User: What surface does this minibinder cover on its target, the pleiotropic regulator of exopolysaccharide synthesis?

Target: MLNLMTLLGELAQLLHIKASDLQEEHPHLSLYKQLNKTNKKKVDELTHDLLMKQKVVPLFSVHVLDNVALSAGQGNGFWDEYETKEVFTDKEYLYDVATWIDGHSMEPVYQDGEVALIREGGFDYNGAVYAIAWNEQVYIKKVYLEKNGYRLVSINDSYSDKFAPVEDNPKIVGKIVGNFMPIEQ

Starting binder: DNYGRLVAFATLIDPDSGDTATVDVFADGSYIVIVYDENGNVIEEWSDRVEVDEKTRDPKYLVVKVLDTVKDRLKKQGKKFFVPSAYVIPPNQ

A model of the two together, with the target as the first chain:
């Protein structure tokens, strides 16, 4: 019973009262006032959690790298030195790095001005969408490993393929795991 | 003052100083900021108003506009605040 009656039962157990007593108009406040500080804190925490689930809509912040033109260093802490912009979304994401989508080459899946979410890692299979550092830029493309480098393929058919030769030392930053249009004014 | 309906609220933190701030946002674009030091003492408190337009009538856009404004003012004081939590209050009950 994952519902209101179960939650009332848990609260009643913490207060050592019957669950039916919690449904009366005013008995909760009278009982709450009698609690010591420790138990008031437990009730406050549960009440806050329940209210968060019922009445408010959370916004989640994402720290987006403002200037990801270079990844020539490719090391730990490299991203820590770049400025970020804090933006907001109504969905929680699991990611390592966030960057901006600039342009139309990955339409209709990725739109200009969206945030792209990256899980850091190396190349694992052809045709996934990666962030790849090449020519002092970060590209978001479908990536295919070929004999002498990576083929970068746009989802938008109006754009031709690019080829990043091994001589240019292209680096996979990670796989794109999400995208969203930030809440901005 | 009469600020109207509370439509959003947020908490900000400057990780370097341990300072925190609370922001309450009202439907008419008014907002209240209280800044605390790491010990909970009030350092600064102010209220102001941003203009509400067709887009910012939606509280999620209004609170983001207010937070940008608040962060910019605090940045001019040499403080870099981030927003670990923000919430929108729906219009019904």
């Amino acid at each position: 019973m994952l519902n209101l009656m179960t939650l009332l039962g848990e609260l009643a157990q913490l207060l050592h009262i019957k669950a039916s007593d919690l449904q009366e108009e005013h008995p909760h406040l009278s009982l709450y006032k009698q609690l010591n500080k420790t138990n008031k804190k437990k009730v406050d925490e549960l009440t806050h959690d329940l209210l968060m689930k019922q009445k408010v809509v959370p916004l989640f912040s994402v720290h987006v790298l403002d200037n990801v033109a270079l990844s020539a260093g490719q090391g730990n802490g490299f991203w820590d030195e770049y400025e970020t912009k804090e933006v907001f979304t109504d969905k929680e994401y699991l990611y390592d790095v966030a960057t901006w989508i600039d342009g139309h080459s990955m339409e209709p899946v990725y739109q200009d001005g969206e945030v792209a979410l990256i899980r850091e890692g190396g190349f694992d299979y052809n045709g996934a969408v990666y962030a790849i550092a090449w020519n002092e830029q970060v590209y978001i493309k479908k990536v295919y490993l070929e004999k002498n480098g990576y083929r970068l393929v746009s989802i938008n058919d109006s754009y031709s393929d690019k080829f990043a030769p091994v001589e240019d030392n292209p680096k996979i930053v990670g796989k794109i795991v999400g995208n969203f249009m930030p809440i901005e004014q | 003052d009469n600020y109207g309906r509370l439509v959003a609220f947020a908490t900000l933190i400057d990780p370097d100083s341990g300072d925190t701030a609370t922001v309450d946002v009202f439907a008419d674009g008014s907002y209240i900021v209280i800044v605390y030091d790491e010990n909970g003492n009030v350092i600064e408190e102010w209220s102001d108003r941003v203009e509400v337009d067709e887009k910012t009538r939606d509280p999620k856009y209004l609170v983001v506009k207010v937070l940008d404004t608040v962060k910019d003012r605090l940045k001019k004081q040499g403080k870099k605040f981030f927003v670990p939590s923000a919430y929108v209050i729906p219009p019904n009950q």

Reply: It covers a largely hydrophobic patch including target Leu59, Phe88 and Ile183. A binder strand hydrogen-bonds to the backbone of target Val57 and Leu59, and a helix rests alongside. Nothing here is measured: all structures and effects on binding are a model's predictions.

User: The first round changes binder phenylalanine 26 to tyrosine and lysine 75 to arginine, neither in steady target contact. What happens?

Reply: The variant is predicted to bind far worse. Neither replacement engages the target, so contacts offer no explanation.

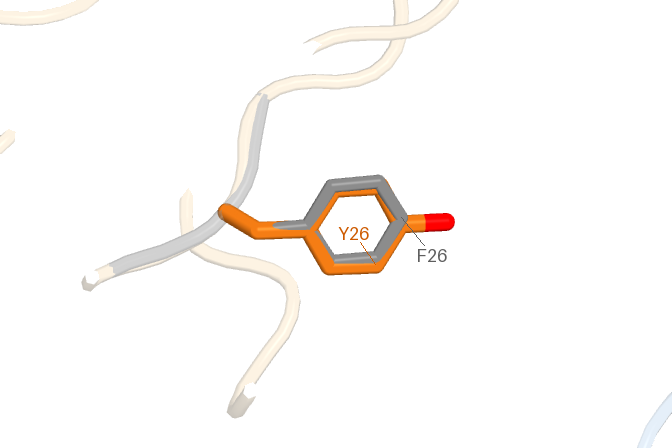
Phenylalanine 26 to tyrosine, overlaid, with the old side chain gray and the new orange; target residues, blue elsewhere, are too distant to appear. Each close-up shows one of several predicted models, with close polar atoms joined by dashes; the text follows the consensus of the predictions, so the two can differ.

User: What about valine 83 to alanine and alanine 86 to valine? Val83 touches target Glu86 and Phe88 and bonds to target Ser61 and Glu86; Ala86 pairs backbones with target Leu59.

Reply: This design is predicted to bind better and becomes the template for further edits. Ala83 retains the Glu86 bond and Phe88 contact, while Val86 adds packing against target Leu59 and Phe88. Better hydrophobic filling may outweigh the lost contacts, though neither edit is isolated.

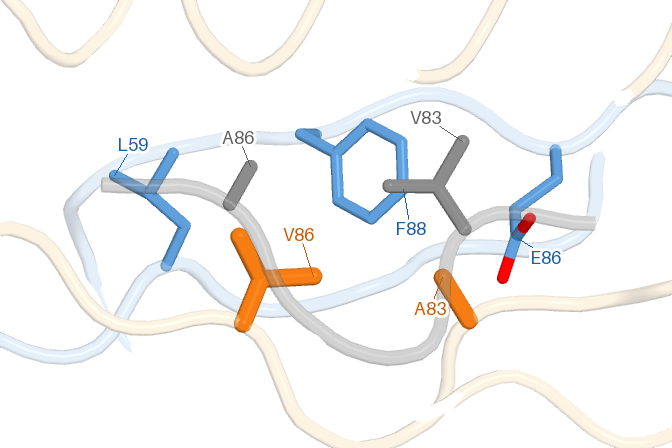
Valine 83 to alanine and alanine 86 to valine, with target Leu59, Glu86 and Phe88.

User: And phenylalanine 26 to tyrosine, glutamate 38 to lysine and aspartate 72 to glutamate, all off the interface?

Reply: Together they are predicted to bind worse than the template. No contacts appear to account for it.

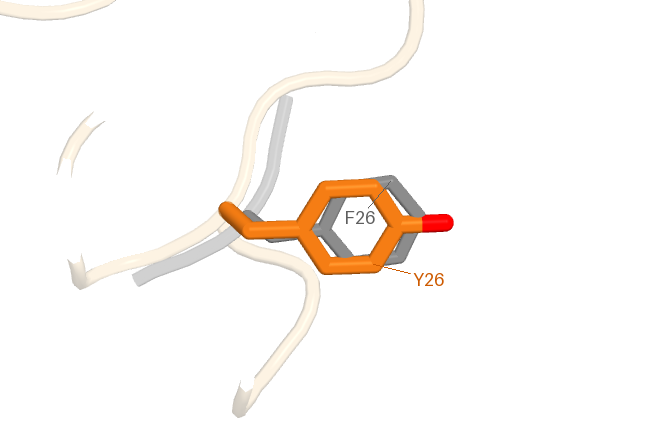
Phenylalanine 26 to tyrosine, with no target residue nearby.

User: Next come valine 63 to leucine and lysine 80 to tyrosine. The originals graze target Leu59 and Glu83, respectively.

Reply: The pair is predicted to bind far worse. Leu63 remains marginal, Tyr80 finds no lasting partner, and binder Phe9 loses target Lys53. The cause is unclear.

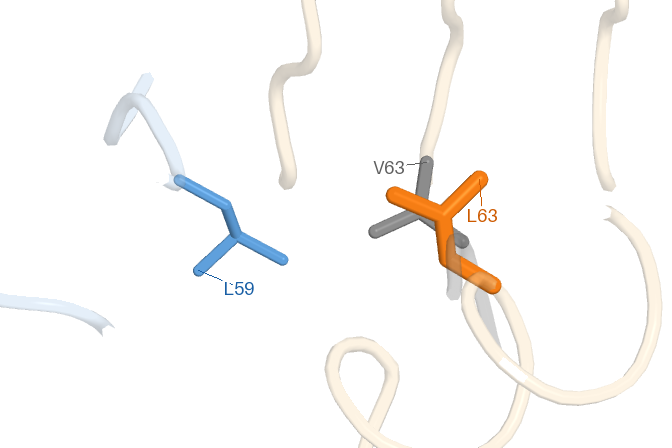
Valine 63 to leucine, beside target Leu59.

User: How about phenylalanine 82 to lysine and valine 86 to tyrosine? Phe82 rests on target His63 and Glu86, Val86 on target Leu59 and Phe88.

Reply: That variant is predicted to bind far worse and cannot be placed reliably. Tyrosine may be too large, or the lost ring at 82 may matter.

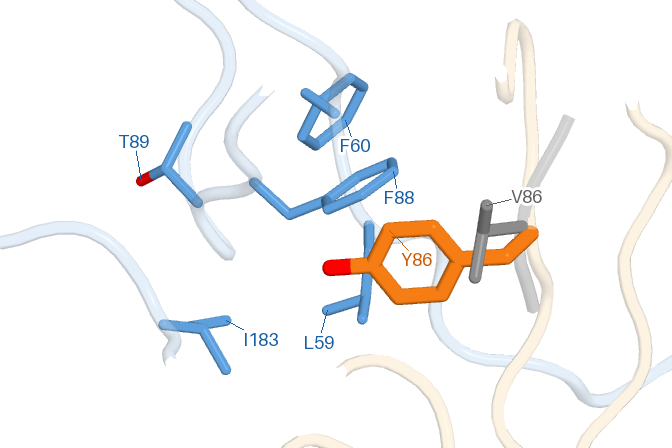
Valine 86 to tyrosine, laid onto the template's pose near target Leu59, Phe88 and Ile183.

User: What of lysine 55 to valine, valine 88 to tyrosine and isoleucine 89 to histidine? In order, they contact target Glu184 and Gln185, Val57 and Leu59, and Met52.

Reply: The result is predicted to bind far worse. Its placement is uncertain, perhaps because three contact points change at once.

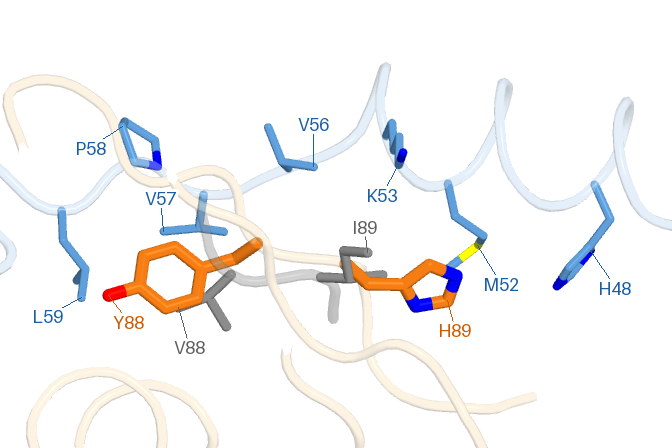
Valine 88 to tyrosine and isoleucine 89 to histidine, laid onto the template's pose near target Met52, Val57 and Leu59.

User: In the helix, what about tyrosine 61 to leucine and valine 64 to isoleucine? Tyr61 touches target Ile183 and Glu184; Val64 touches target Phe88 and Ile183.

Reply: This round's design is predicted to bind far worse. Ile64 keeps its partners, but Leu61 trades target Ile183 for Gln185. Binder Phe9, Lys55 and Leu67 also lose contacts, suggesting a poorer overall fit.

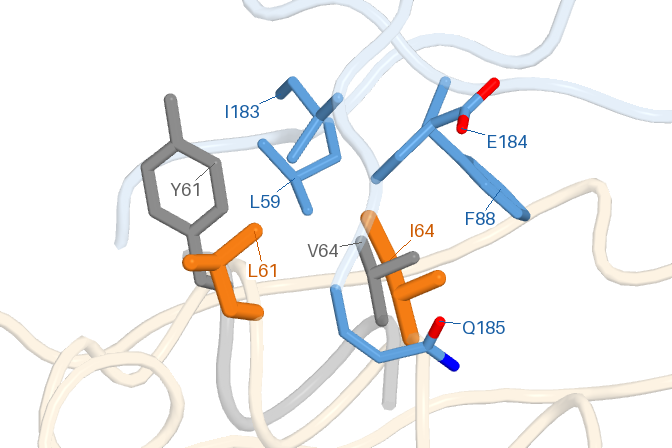
Tyrosine 61 to leucine and valine 64 to isoleucine, with target Phe88, Ile183 and Glu184.

User: Take lysine 80 to arginine, valine 86 to isoleucine and proline 90 to aspartate. Val86 meets target Leu59 and Phe88; Lys80 skims target Glu83, and Pro90 target Met52, Lys55 and Val56.

Reply: It is predicted to bind worse. Asp90 gains a backbone bond to target Lys55 and Ile86 keeps its partners, but binder Leu67 loses target Phe88, possibly through crowding.

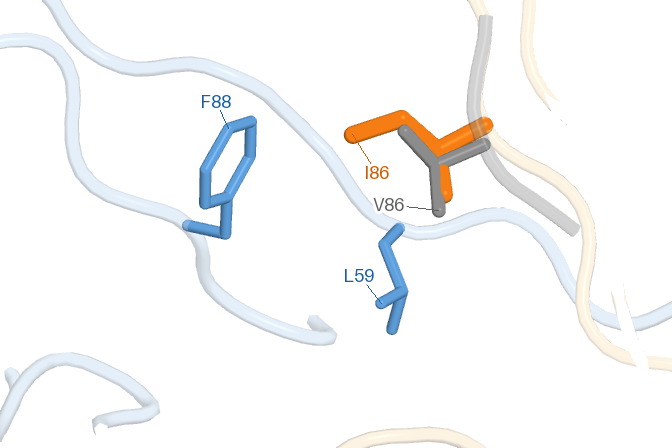
Valine 86 to isoleucine, with target Leu59 and Phe88.

User: And lysine 60 to glutamine with alanine 83 to valine? Lys60 lies against target Leu59 and Ile183 and salt-bridges target Asp90; Ala83 contacts target Glu86 and Phe88.

Reply: This combination is predicted to bind far worse, with no dependable arrangement. Neutral glutamine cannot form the salt bridge, and Val83 might crowd binder Val86.

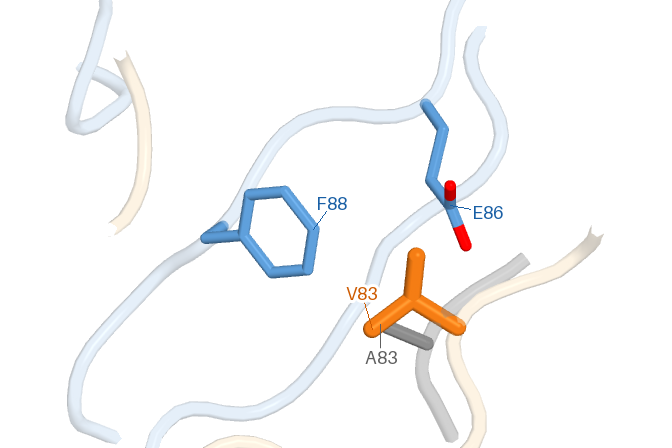
Alanine 83 to valine, with target Glu86 and Phe88.

User: Suppose lysine 60 to glutamine accompanies lysine 55 to proline and phenylalanine 82 to glutamine. Their target partners include Asp90, Glu184 and Glu86, respectively.

Reply: The design is predicted to bind far worse. All three of those contacts vanish while some packing survives, suggesting that the remaining packing cannot compensate.

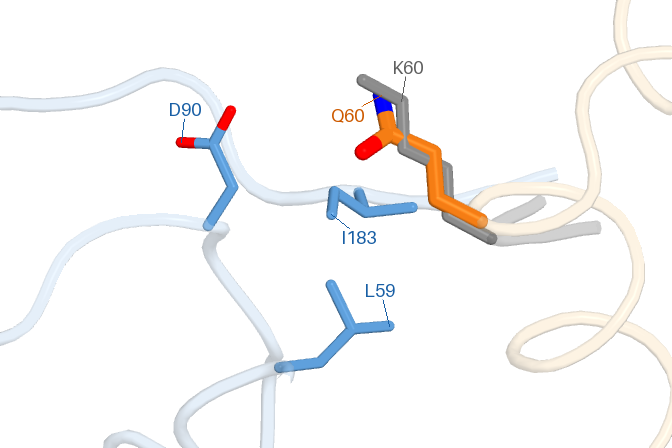
Lysine 60 to glutamine, with target Leu59, Asp90 and Ile183.

User: What about phenylalanine 82 to arginine and valine 88 to arginine? Phe82 covers target His63 and Glu86, and Val88 target Leu59.

Reply: With both, the binder is predicted to bind far worse. Arg82 keeps target His63 and bonds to Thr84 but loses Glu86; Arg88 keeps its backbone bond but leaves target Leu59. Charged side chains probably suit these packing roles poorly.

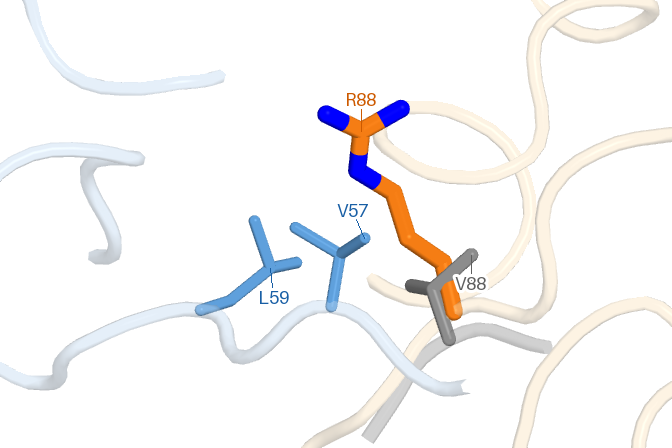
Valine 88 to arginine, with target Val57 and Leu59.

User: Next are phenylalanine 26 to tyrosine, tyrosine 36 to arginine and proline 84 to glutamate. Only Pro84 reaches the target, brushing its Glu86.

Reply: This variant is predicted to bind better and becomes the template. No new residue holds a target contact, so the gain is unexplained. Replacing proline might favor a regular strand, but no edit is isolated.

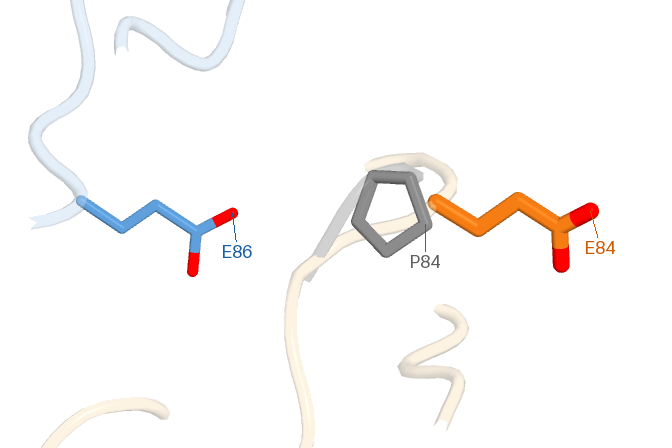
Proline 84 to glutamate, near target Glu86.

User: How about lysine 65 to glutamate, alanine 83 to leucine and proline 90 to lysine? They touch target Gln185, Glu86 and Phe88, and Val57, respectively.

Reply: The trio is predicted to bind far worse. Lys90 gains a backbone bond to target Lys55, but the binder shifts, losing Phe82's packing, position 83's bond and the bridge to target Asp90. Leucine may be too bulky.

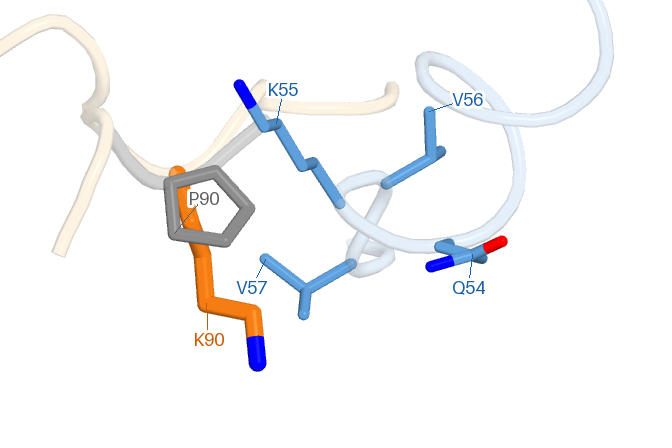
Proline 90 to lysine, with target Lys55 and Val57.

User: And lysine 60 to isoleucine with lysine 65 to tyrosine? Lys60 contacts target Leu59, Ile183 and Asp90; Lys65 touches target Gln185.

Reply: That design is predicted to bind worse. Both positions keep their packing, but the salt bridge disappears and binder Pro90 loses target Val57. Hydrophobic bulk seems to replace only part of Lys60's role.

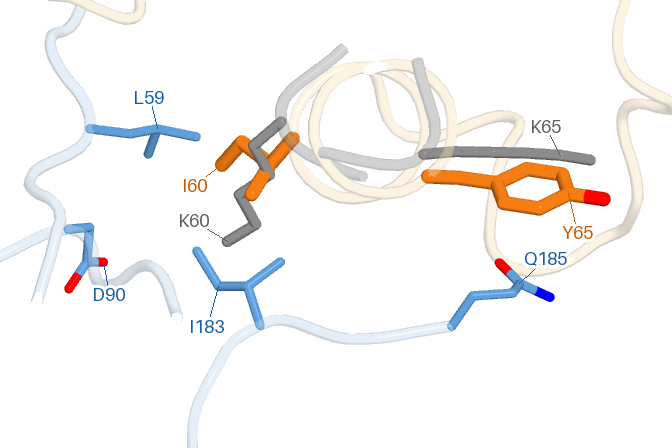
Lysine 60 to isoleucine and lysine 65 to tyrosine, with target Leu59, Asp90, Ile183 and Gln185.

User: What about arginine 36 to tyrosine, alanine 83 to valine and valine 86 to alanine? Arg36 has no target partner; the others share target Phe88.

Reply: These reversions are predicted to bind far worse. Val83 adds packing against target Glu86, but Ala86 retains only its backbone bond, supporting the idea that covering target Leu59 and Phe88 matters.

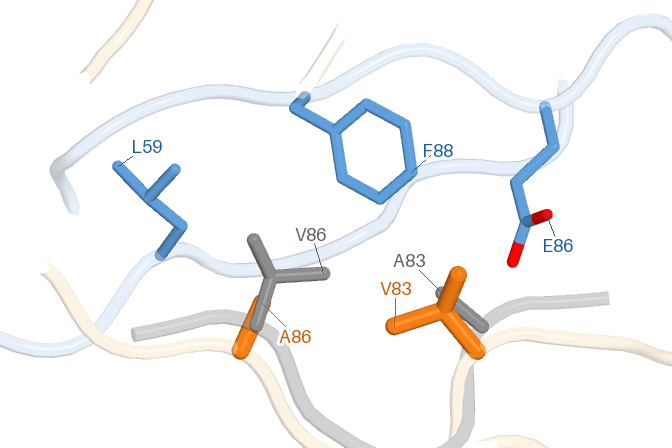
Alanine 83 to valine and valine 86 to alanine, with target Leu59, Glu86 and Phe88.

User: Consider aspartate 24 to tyrosine, valine 64 to phenylalanine and valine 88 to isoleucine. Asp24 salt-bridges target Lys53, Val64 meets target Phe88 and Ile183, and Val88 target Val57 and Leu59.

Reply: The variant is predicted to bind far worse. The binder moves, Tyr24 trades the bridge for target Thr47 and Leu51, and Phe64 reaches target Leu59 while binder Lys60 loses it. The added bulk may displace the helix.

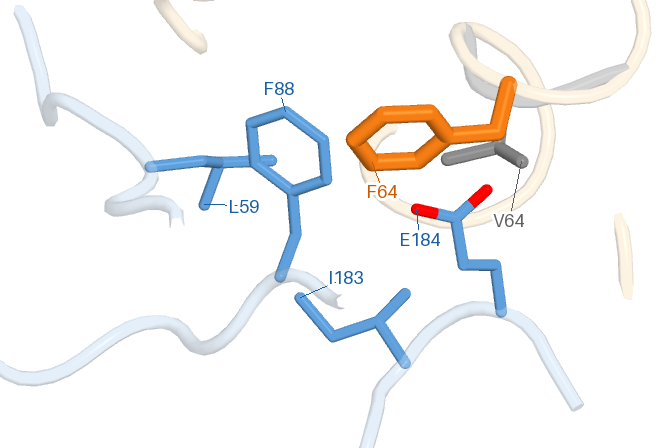
Valine 64 to phenylalanine, overlaid near target Leu59, Phe88 and Ile183.

User: What of leucine 6 to asparagine, tyrosine 61 to phenylalanine and alanine 83 to asparagine? In order, they touch target Lys53, Ile183 and Glu184, and Glu86 and Phe88.

Reply: This set is predicted to bind far worse. Asn6 loses target Lys53 and Phe61 target Glu184. The binder shifts, giving up Phe82's packing and Lys60's bridge. That echoes the Leu83 variant, suggesting limited room at 83.

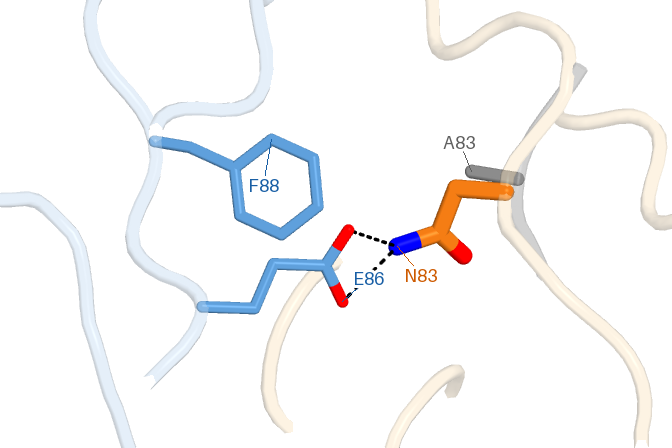
Alanine 83 to asparagine, overlaid near target Glu86 and Phe88.

User: And lysine 60 to arginine, leucine 67 to arginine and phenylalanine 82 to leucine? Lys60 bridges to target Asp90, Leu67 grazes target Phe88, and Phe82 covers target His63 and Glu86.

Reply: The result is predicted to bind far worse, without a trustworthy placement. A charge beside target Phe88 or the missing ring could be responsible.

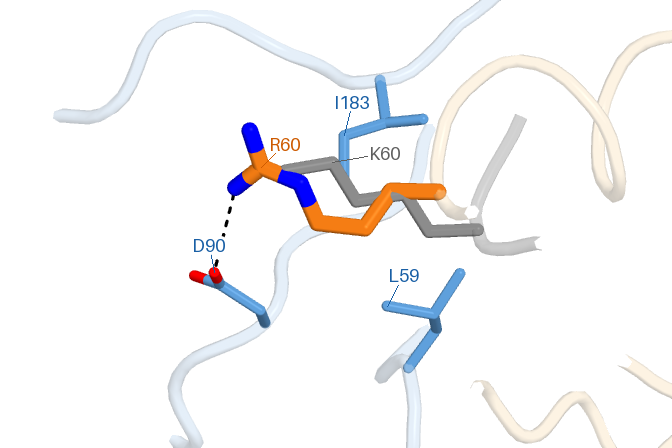
Lysine 60 to arginine, with target Leu59, Asp90 and Ile183.

User: Which design comes out best?

Reply: The template from round twelve, which is predicted to bind far better than the start. It carries Tyr26, Arg36, Ala83, Glu84 and Val86.

Its sequence: DNYGRLVAFATLIDPDSGDTATVDVYADGSYIVIVRDENGNVIEEWSDRVEVDEKTRDPKYLVVKVLDTVKDRLKKQGKKFFAESVYVIPPNQ

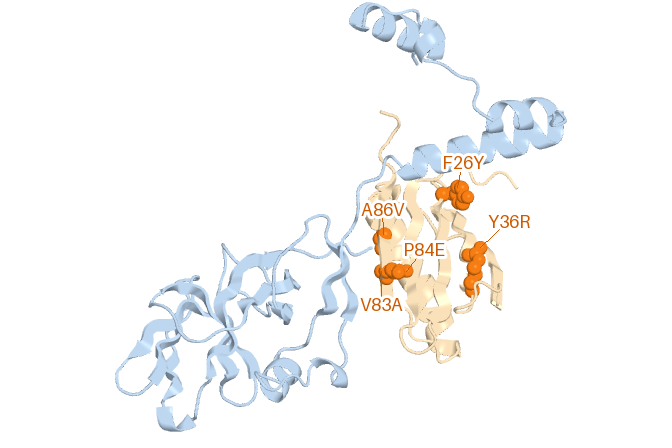
The final complex, with the target pale blue, the binder pale orange and the changed side chains as orange spheres.

User: What does this target want from a binder?

Reply: The predictions favor a strand paired with target Val57 and Leu59, with closely sized hydrophobic side chains over target Leu59, Phe88 and Ile183. On the binder, that means valines at 64, 86 and 88, alanine at 83, and aromatic Tyr61 and Phe82 at the edges. Complementary charges surround this core: binder Lys60, Lys71 and Asp24 meet target Asp90, Glu86 and Lys53, respectively.

The predictions disfavor enlarging the core side chains, putting charges among them, replacing binder Phe82 or neutralizing binder Lys60. Because the edits come in groups, each single-position preference remains an inference.